# Side-chain replacements in a minibinder for a response regulator

The target was a two-component system response regulator from Rhodospirillales.

Target sequence: MAKTILVIEHNKLHLKLFNDILQANSFNTVLTSDERKAIELAKAHYPDLIIMGIRMPSLSDLDTTKLIKSEDDLKEIPIIAVTALTMKDDERNICDSGCDAYIKKPISVVPFIKTIQDFLR

Starting binder sequence: MRTILYKLPPDMTEDELERYGAAVLSEIKRRAPRGRISRIEDLDNGYRVTYENDDGDELIVEIQRPPQ

Backbone model:
């Protein structure tokens, strides 16, 4: 069965692009531009992986990641952060949130898909 | 390799830019369904999306507001 990816991304153009890329690679997608819906959607769909767009300066995105990882039935779902953030303090905050990996923008699609596939093996 | 530039009004809000950009990219997908997105870049005042076809030809789409 096709794997399902929950995409949480405030930028509507990026959300569309991620959806197009993922569907072209035979993934099912659940999309939201509102991180406050993340727990609700994760519990409704139990996705195989979550992509979280991190925007600066947004503590709410990192707090959402921590909340997902604090839920017993969700904490095993891999979370990949996608971010433009490049400062050392930003990378530490992403790692401390419990994200399983992060990918820096700009996005090269082949390595982006490979990272996702590696977590879904 | 081709580049298509969509120059947008400088007073367009970020939300309008995102929505217009999404509409442009939907039209490009409709007109060239065999192309695949290969790269996504944020620019200071817009976006650059690169498509590749099976032959390795690239189409670069830029959606930008002029600098303020």
């Amino acid at each position: 069965m096709a794997k399902t990816i929950l995409v949480i991304e405030h930028n509507k153009l990026h959300l569309k692009l991620f959806n197009d890329i993922l569907q072209a690679n035979s993934f099912n997608t659940v999309l939201t531009s509102d991180e406050r819906k993340a727990i609700e959607l994760a519990k409704a769909h139990y996705p195989d992986l979550i992509i979280m767009g991190i925007r600066m300066p947004s503590l709410s995105d990192l707090d959402t990641t921590k909340l997902i990882k604090s839920e017993d039935d969700l904490k095993e779902i891999p979370i990949i952060a996608v971010t433009a953030l490049t400062m050392k303090d930003d990378e530490r905050n992403i790692c401390d949130s419990g994200c399983d990996a992060y990918i820096k923008k700009p996005i090269s699609v082949v390595p982006f898909i490979k990272t996702i596939q590696d977590f879904l093996r | 390799m081709r580049t298509i530039l969509y120059k947008l009004p400088p007073d367009m809000t970020e939300d309008e830019l995102e929505r217009y950009g999404a509409a442009v990219l939907s039209e490009i997908k409709r007109r060239a369904p065999r192309g695949r997105i290969s790269r996504i870049e944020d620019l200071d005042n817009g976006y650059r999306v690169t498509y590749e076809n099976d032959d390795g030809d690239e189409l670069i789409v830029e959606i930008q507001r002029p600098p303020q």

All structures and binding effects were computed rather than measured, and may be mistaken.

## Helix 1 and strand 2

The first candidate had glutamine in place of Glu18 and asparagine in place of Ser26, both on the binder's helix 1. Glu18 had hydrogen-bonded to target Asn11 and the Lys12 backbone, and Ser26 to target Lys16. Predicted binding paralleled that of the parent (the best design so far), which was retained. Gln18 kept the backbone bond and lay against target Asn11 and Leu13, while Asn26 still bonded to Lys16, suggesting that amides were adequate substitutes.

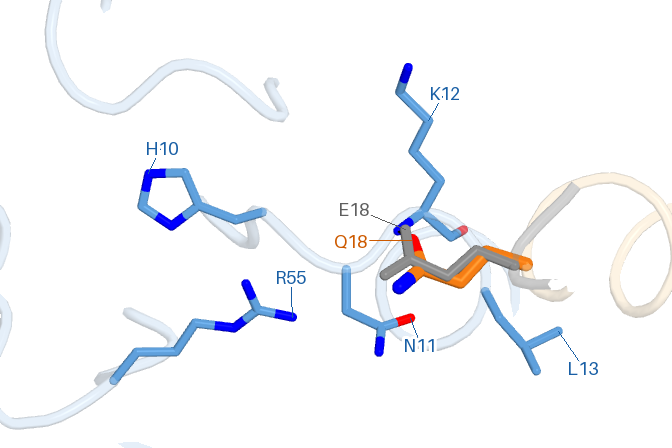
Glutamine (orange) in place of Glu18 (gray), with target Asn11, Lys12 and Leu13 among the residues in blue. Dashes in these pictures mark polar contacts in a single prediction; the text counts only contacts that most of the models share.

The next candidate had phenylalanine in place of Tyr20, which had no lasting target contact, and alanine in place of Ser38, whose backbone in strand 2 paired with target Val109. Given these replacements, the binder was expected to bind no differently. Phe20 made no lasting contact either, and Ala38 kept the pairing, which needs no side-chain hydroxyl.

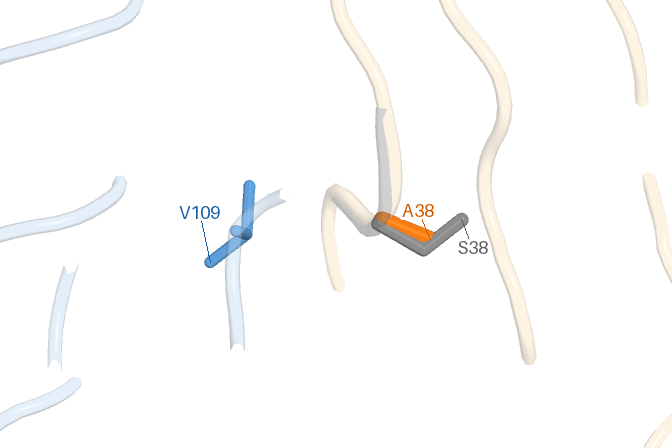
Alanine in place of Ser38, beside target Val109.

Glutamine in place of Glu18 and asparagine in place of Ser26 returned with leucine in place of Arg39, which had touched target Pro106 and hydrogen-bonded to Ser108. After these replacements, the binder was predicted to bind as before. Leu39 rested against target Ser108, and binder Ile40 gained packing with target Ile107, perhaps offsetting the lost arginine contacts.

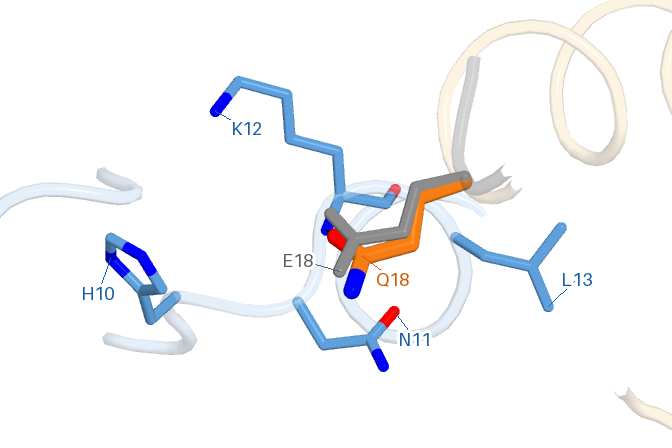
Glutamine in place of Glu18, near target Asn11, Lys12 and Leu13.

Another candidate had alanine in place of Glu18, the partner of target Asn11 and Lys12, and threonine in place of Glu41, which lay against target Pro106. Carrying both, the binder formed a weaker predicted interaction than the parent. Thr41 still met the proline, but Ala18 only grazed the target, and binder Asp15 lost its salt bridge to target Lys12. Alanine's short reach and lack of a polar group were the likelier cause.

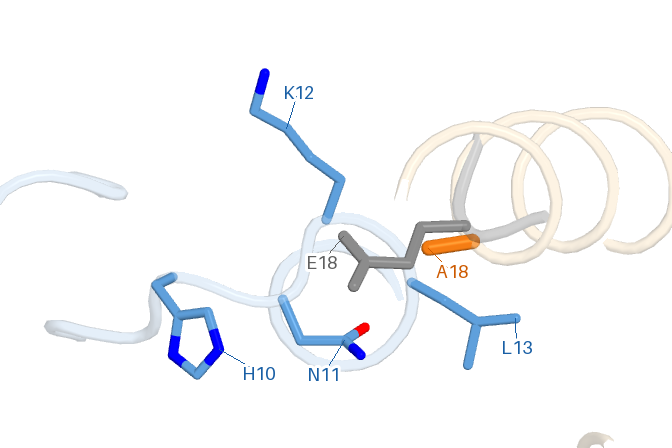
Alanine in place of Glu18, near target Asn11, Lys12 and Leu13.

Alanine in place of Leu8, a loop residue without lasting target contact, was then combined with glutamine in place of Glu18 and leucine in place of Arg39. Relative to the parent, predicted affinity was raised, and this candidate became the parent. Gln18 and Leu39 behaved as before. Binder Ile40 gained packing with target Phe18 and Ile107, although binder Asp42 lost its salt bridge to target Lys105. Better burial of Ile40 may have helped, but Ala8 stayed off the interface, and no replacement could be credited alone.

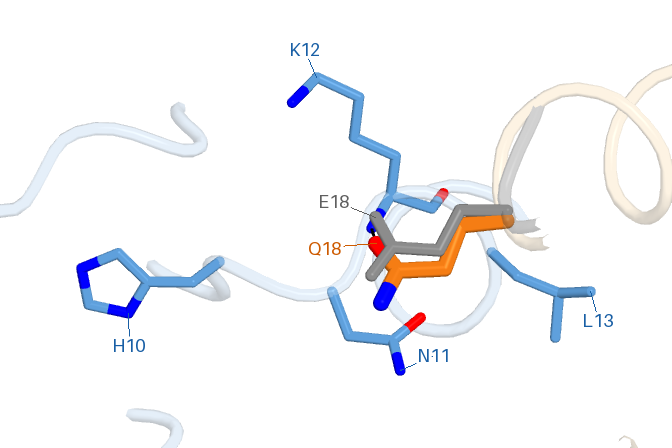
Glutamine in place of Glu18, with target His10 through Leu13.

## The hydrophobic center and its polar borders

The next candidate had arginine in place of Gln18 and prolines in place of Ile37 and Asp42. Gln18 had bonded to the target's Lys12 backbone, Ile37 had touched target Ile21 and Val109, and Asp42 had hydrogen-bonded to target His14. With these introduced, predicted affinity fell sharply. No reliable binding arrangement emerged. Proline lacks a backbone amide hydrogen and may have distorted strand 2, though the arginine could also have contributed.

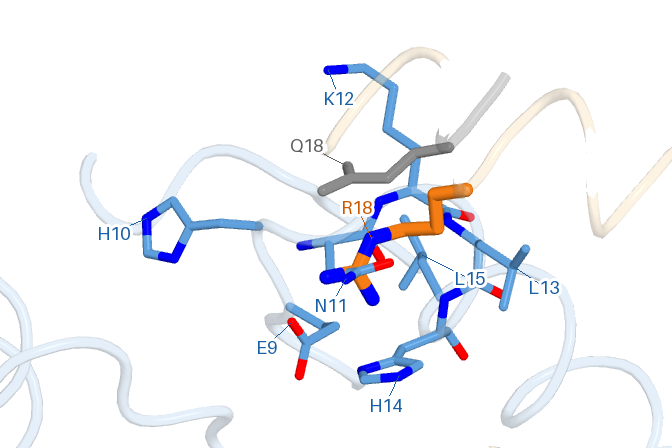
Arginine in place of Gln18, laid onto the parent's pose near target Asn11, Lys12 and Leu13.

Lysine in place of Ala22, which had touched target Lys16, was tried with methionine in place of Ile37 and serine in place of Asp42. In predicted binding, this candidate greatly underperformed the parent. It could not be placed on the target with confidence. Repulsion between the lysines was one possible cause, and loss of the aspartate's bond to target His14 another.

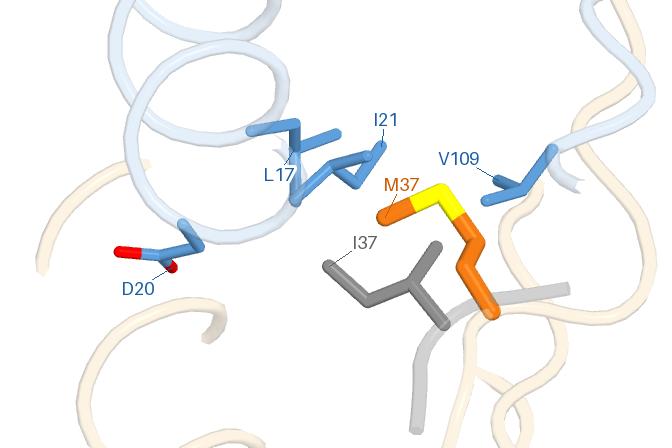
Methionine in place of Ile37, laid onto the parent's pose near target Leu17, Asp20, Ile21 and Val109.

Another candidate had tyrosine in place of Ser26, the partner of target Lys16, and threonine in place of Tyr47. From strand 3, Tyr47 had hydrogen-bonded to target Asn11 and covered Leu13 and His14. Given this pair, the binder was expected to bind far worse. Tyr26 made no lasting contact, while Thr47 touched target Leu13 and bonded to His14 but no longer to Asn11. Binder Gln18 also lost its packing there, so poorer coverage of target Asn11 may have mattered.

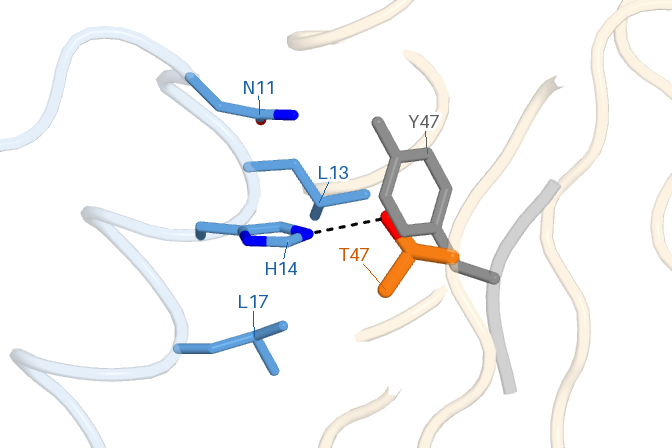
Threonine in place of Tyr47, with target Asn11, Leu13, His14 and Leu17.

Next came alanine in place of Leu25 and glycine in place of Ile63. Leu25 had nestled among target Leu13, Lys16 and Leu17, whereas Ile63, on strand 4, only brushed Leu13. After these replacements, the binder was predicted to bind much more loosely. The modelled complex was too uncertain to assign contacts. Removing so much nonpolar bulk may have hollowed both the interface and the binder's core.

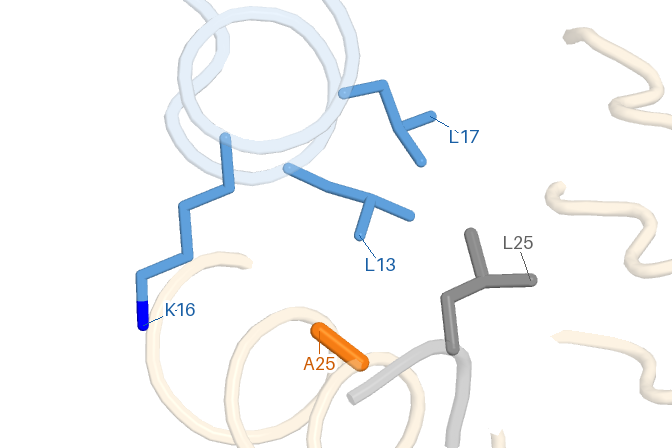
Alanine in place of Leu25, with target Leu13, Lys16 and Leu17.

Asparagine in place of Leu25 was paired with tyrosine in place of Ile40, which had contacted target Leu17, Phe18 and Ile107. Carrying both, the binder formed a far weaker predicted interaction than the parent. No dependable pose was found. A polar amide and a bulky ring could each have suited this closely packed, nonpolar patch poorly.

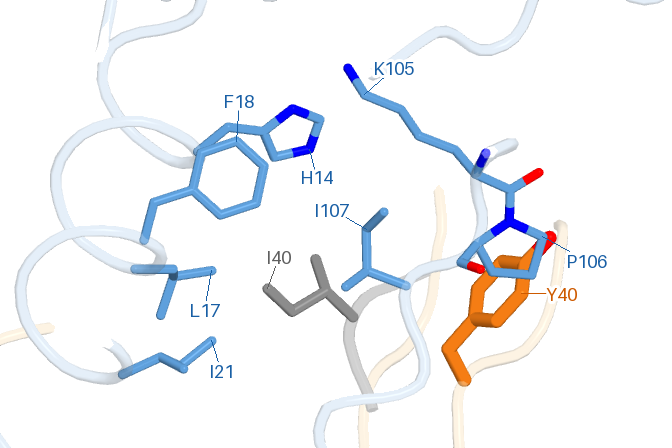
Tyrosine in place of Ile40, laid onto the parent's pose near target Leu17, Phe18, Ile21 and Ile107.

The following candidate had glutamate in place of Arg19, tryptophan in place of Gly21 and histidine in place of Glu41. Arg19 had sat near the like charge of target Lys12, Gly21 had grazed target Leu13, and Glu41 had touched target Pro106. Relative to the parent, predicted affinity was greatly lowered. Glu19 found no steady partner, His41 still met the proline, and Trp21 pressed against target Leu13. However, binder Leu25 lost target Leu13 and Lys16, and binder Ile40 lost target Phe18, as though the tryptophan had wedged the surfaces apart.

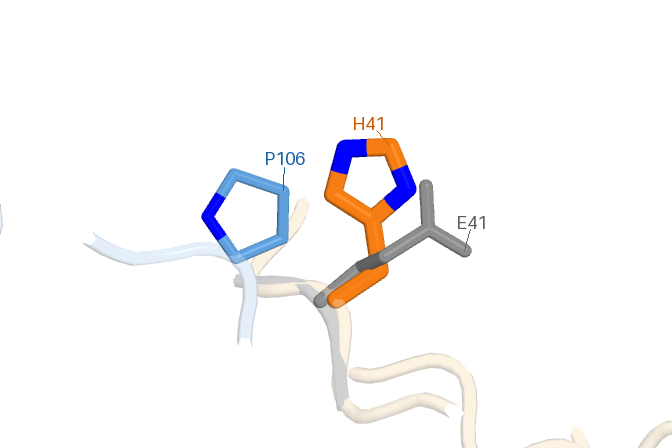
Histidine in place of Glu41, beside target Pro106.

Tryptophans in place of Gln18 and Asp42, the hydrogen-bond partners of target Lys12 and His14, were combined with isoleucine in place of Ser38, which paired with target Val109. With these introduced, predicted affinity fell steeply. The binder's position was left unresolved. The large rings may not have fitted these polar sites, but no contacts were available to confirm this.

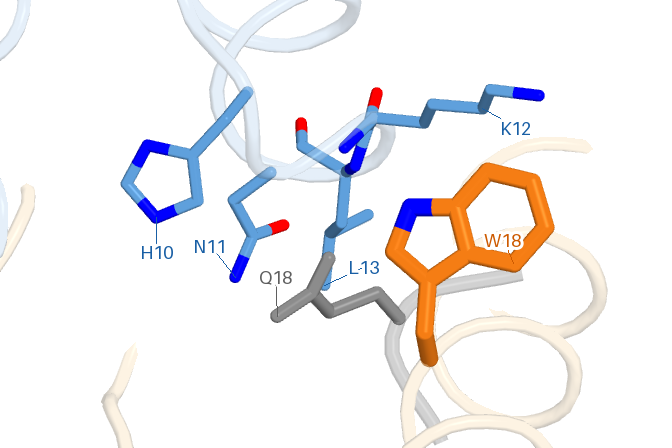
Tryptophan in place of Gln18, with target His10 through Leu13.

## Along the target helix from Lys12 to Ile21

The next candidate had valine in place of Ala22, which touched target Lys16, and alanine in place of Ser38, opposite target Val109. Given these, the binder was expected to bind better, and it became the parent. Val22 reached target Leu13 as well as Lys16, while Ala38 preserved the backbone pairing. The added nonpolar contact was the likelier reason, since Ala38 had appeared earlier without benefit, although valine was never tried alone.

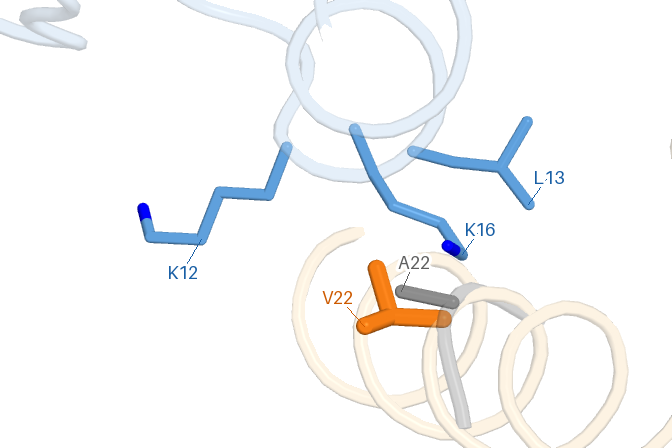
Valine in place of Ala22, with target Lys12, Leu13 and Lys16.

Leucine in place of Asp15, the salt-bridge partner of target Lys12, came with phenylalanine in place of Leu25 and methionine in place of Ile40, both neighbors of target Leu17. After these replacements, the binder was predicted to bind as before, and the parent was retained. Leu15 leaned on target Lys12, Phe25 kept the leucine's contacts, and Met40 additionally reached target His14 and Ile21. The center apparently tolerated other sizable nonpolar residues, though gains and losses may have cancelled.

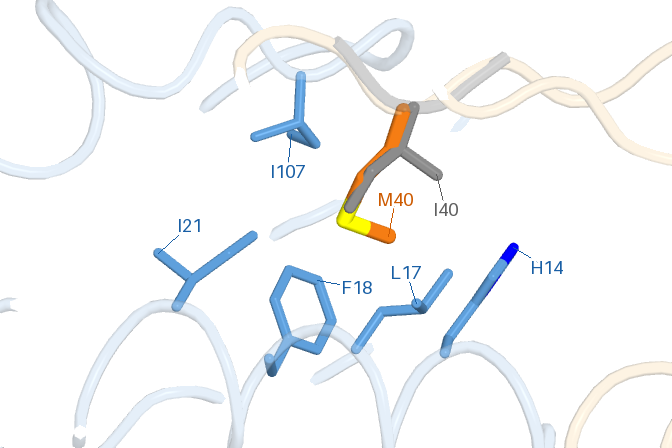
Methionine in place of Ile40, with target His14, Leu17, Phe18, Ile21 and Ile107.

Another candidate had tryptophan in place of Ser26, phenylalanine in place of Ala38 and methionine in place of Tyr51 on strand 3. Ser26 and Tyr51 had only brushed target Lys16 and Leu17, respectively, while Ala38 paired with target Val109. Carrying these, the binder formed a weaker predicted interaction than the parent. Trp26 lay against target Lys16, Phe38 kept the pairing, and Met51 had no lasting contact. The cost may have arisen nearby, where binder Lys29 lost its salt bridge to target Asp20 and binder Ile37 lost target Val109.

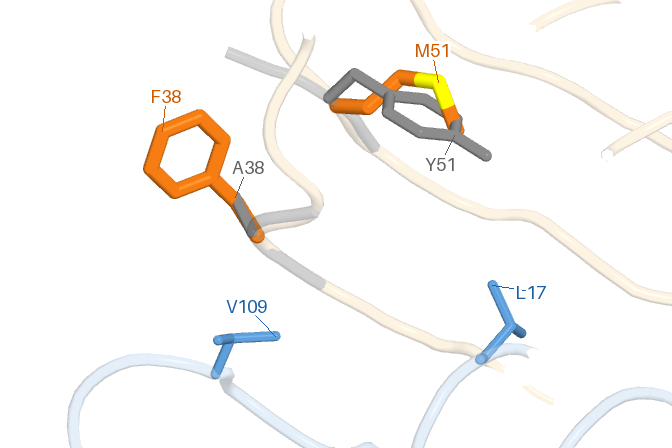
Phenylalanine in place of Ala38 and methionine in place of Tyr51, with target Leu17 and Val109.

Phenylalanine in place of Tyr20, away from the contacts, was then joined by asparagine in place of Ser26, which skimmed target Lys16. Relative to the parent, predicted affinity was neither raised nor lowered, and neither replacement was kept. Phe20 stayed out of contact, and Asn26 hydrogen-bonded to the target lysine, perhaps gaining little over the bonds both could make with water.

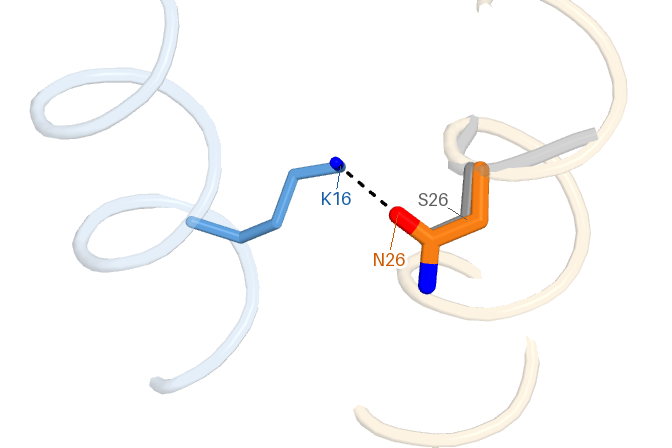
Asparagine in place of Ser26, beside target Lys16.

Aspartate in place of Gln18 was paired with glutamate in place of Asp42. Gln18 had touched target Asn11 and Leu13 and bonded to the Lys12 backbone, while Asp42 bonded to target His14. With these introduced, predicted affinity fell sharply. Glu42 kept its bond and added a salt bridge to target Lys105, but Asp18 bonded only to target Asn11, and binder Ile40 lost target Phe18. Aspartate was plausibly too short for position 18, although the two replacements were not separated.

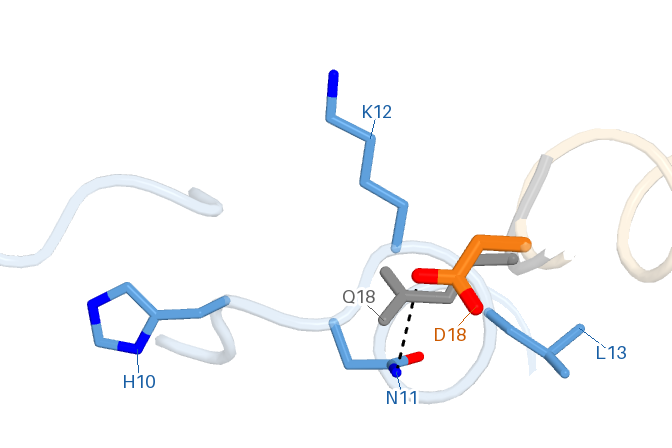
Aspartate in place of Gln18, near target Asn11, Lys12 and Leu13.

## The whole interface

The best design by predicted binding had alanine in place of Leu8, glutamine in place of Glu18, valine in place of Ala22, alanine in place of Ser38 and leucine in place of Arg39. Its interface was modelled with confidence.

Final binder sequence: MRTILYKAPPDMTEDELQRYGVAVLSEIKRRAPRGRIALIEDLDNGYRVTYENDDGDELIVEIQRPPQ

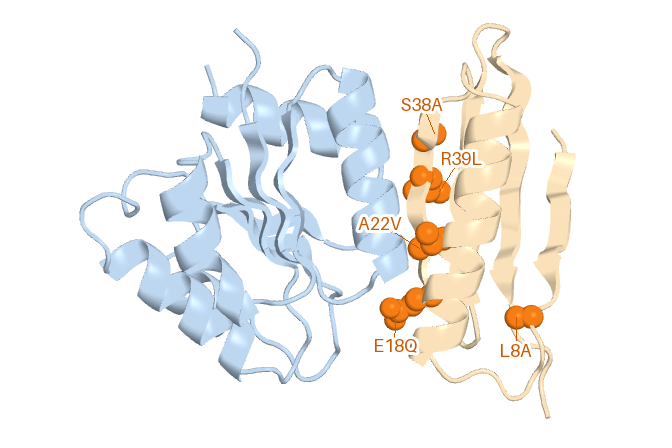
The final complex, with the target pale blue, the binder pale orange and the replaced side chains as orange spheres.

The predictions favored a nonpolar center covering target Leu13, Leu17, Phe18 and Ile21. The binder supplied it with valine at 22, isoleucine at 37, valine at 49 and sizable hydrophobic residues at 25 and 40. Its backbone at 38 and 40 paired with target Val109 and Ile107, and a small side chain sufficed at 38.

Around this center, they favored a polar residue at binder position 18 long enough to reach the target's Lys12 backbone, as glutamine and glutamate were. The best design also kept Tyr47 bonded to target Asn11, Asp42 to target His14 and Lys29 to target Asp20.

They disfavored candidates with prolines in strand 2, small or polar residues at 25, short ones at 18 or 47, lysine at 22, or bulky rings at 18, 21, 26, 40 or 42. Because these replacements came in combinations, each individual warning remained an inference.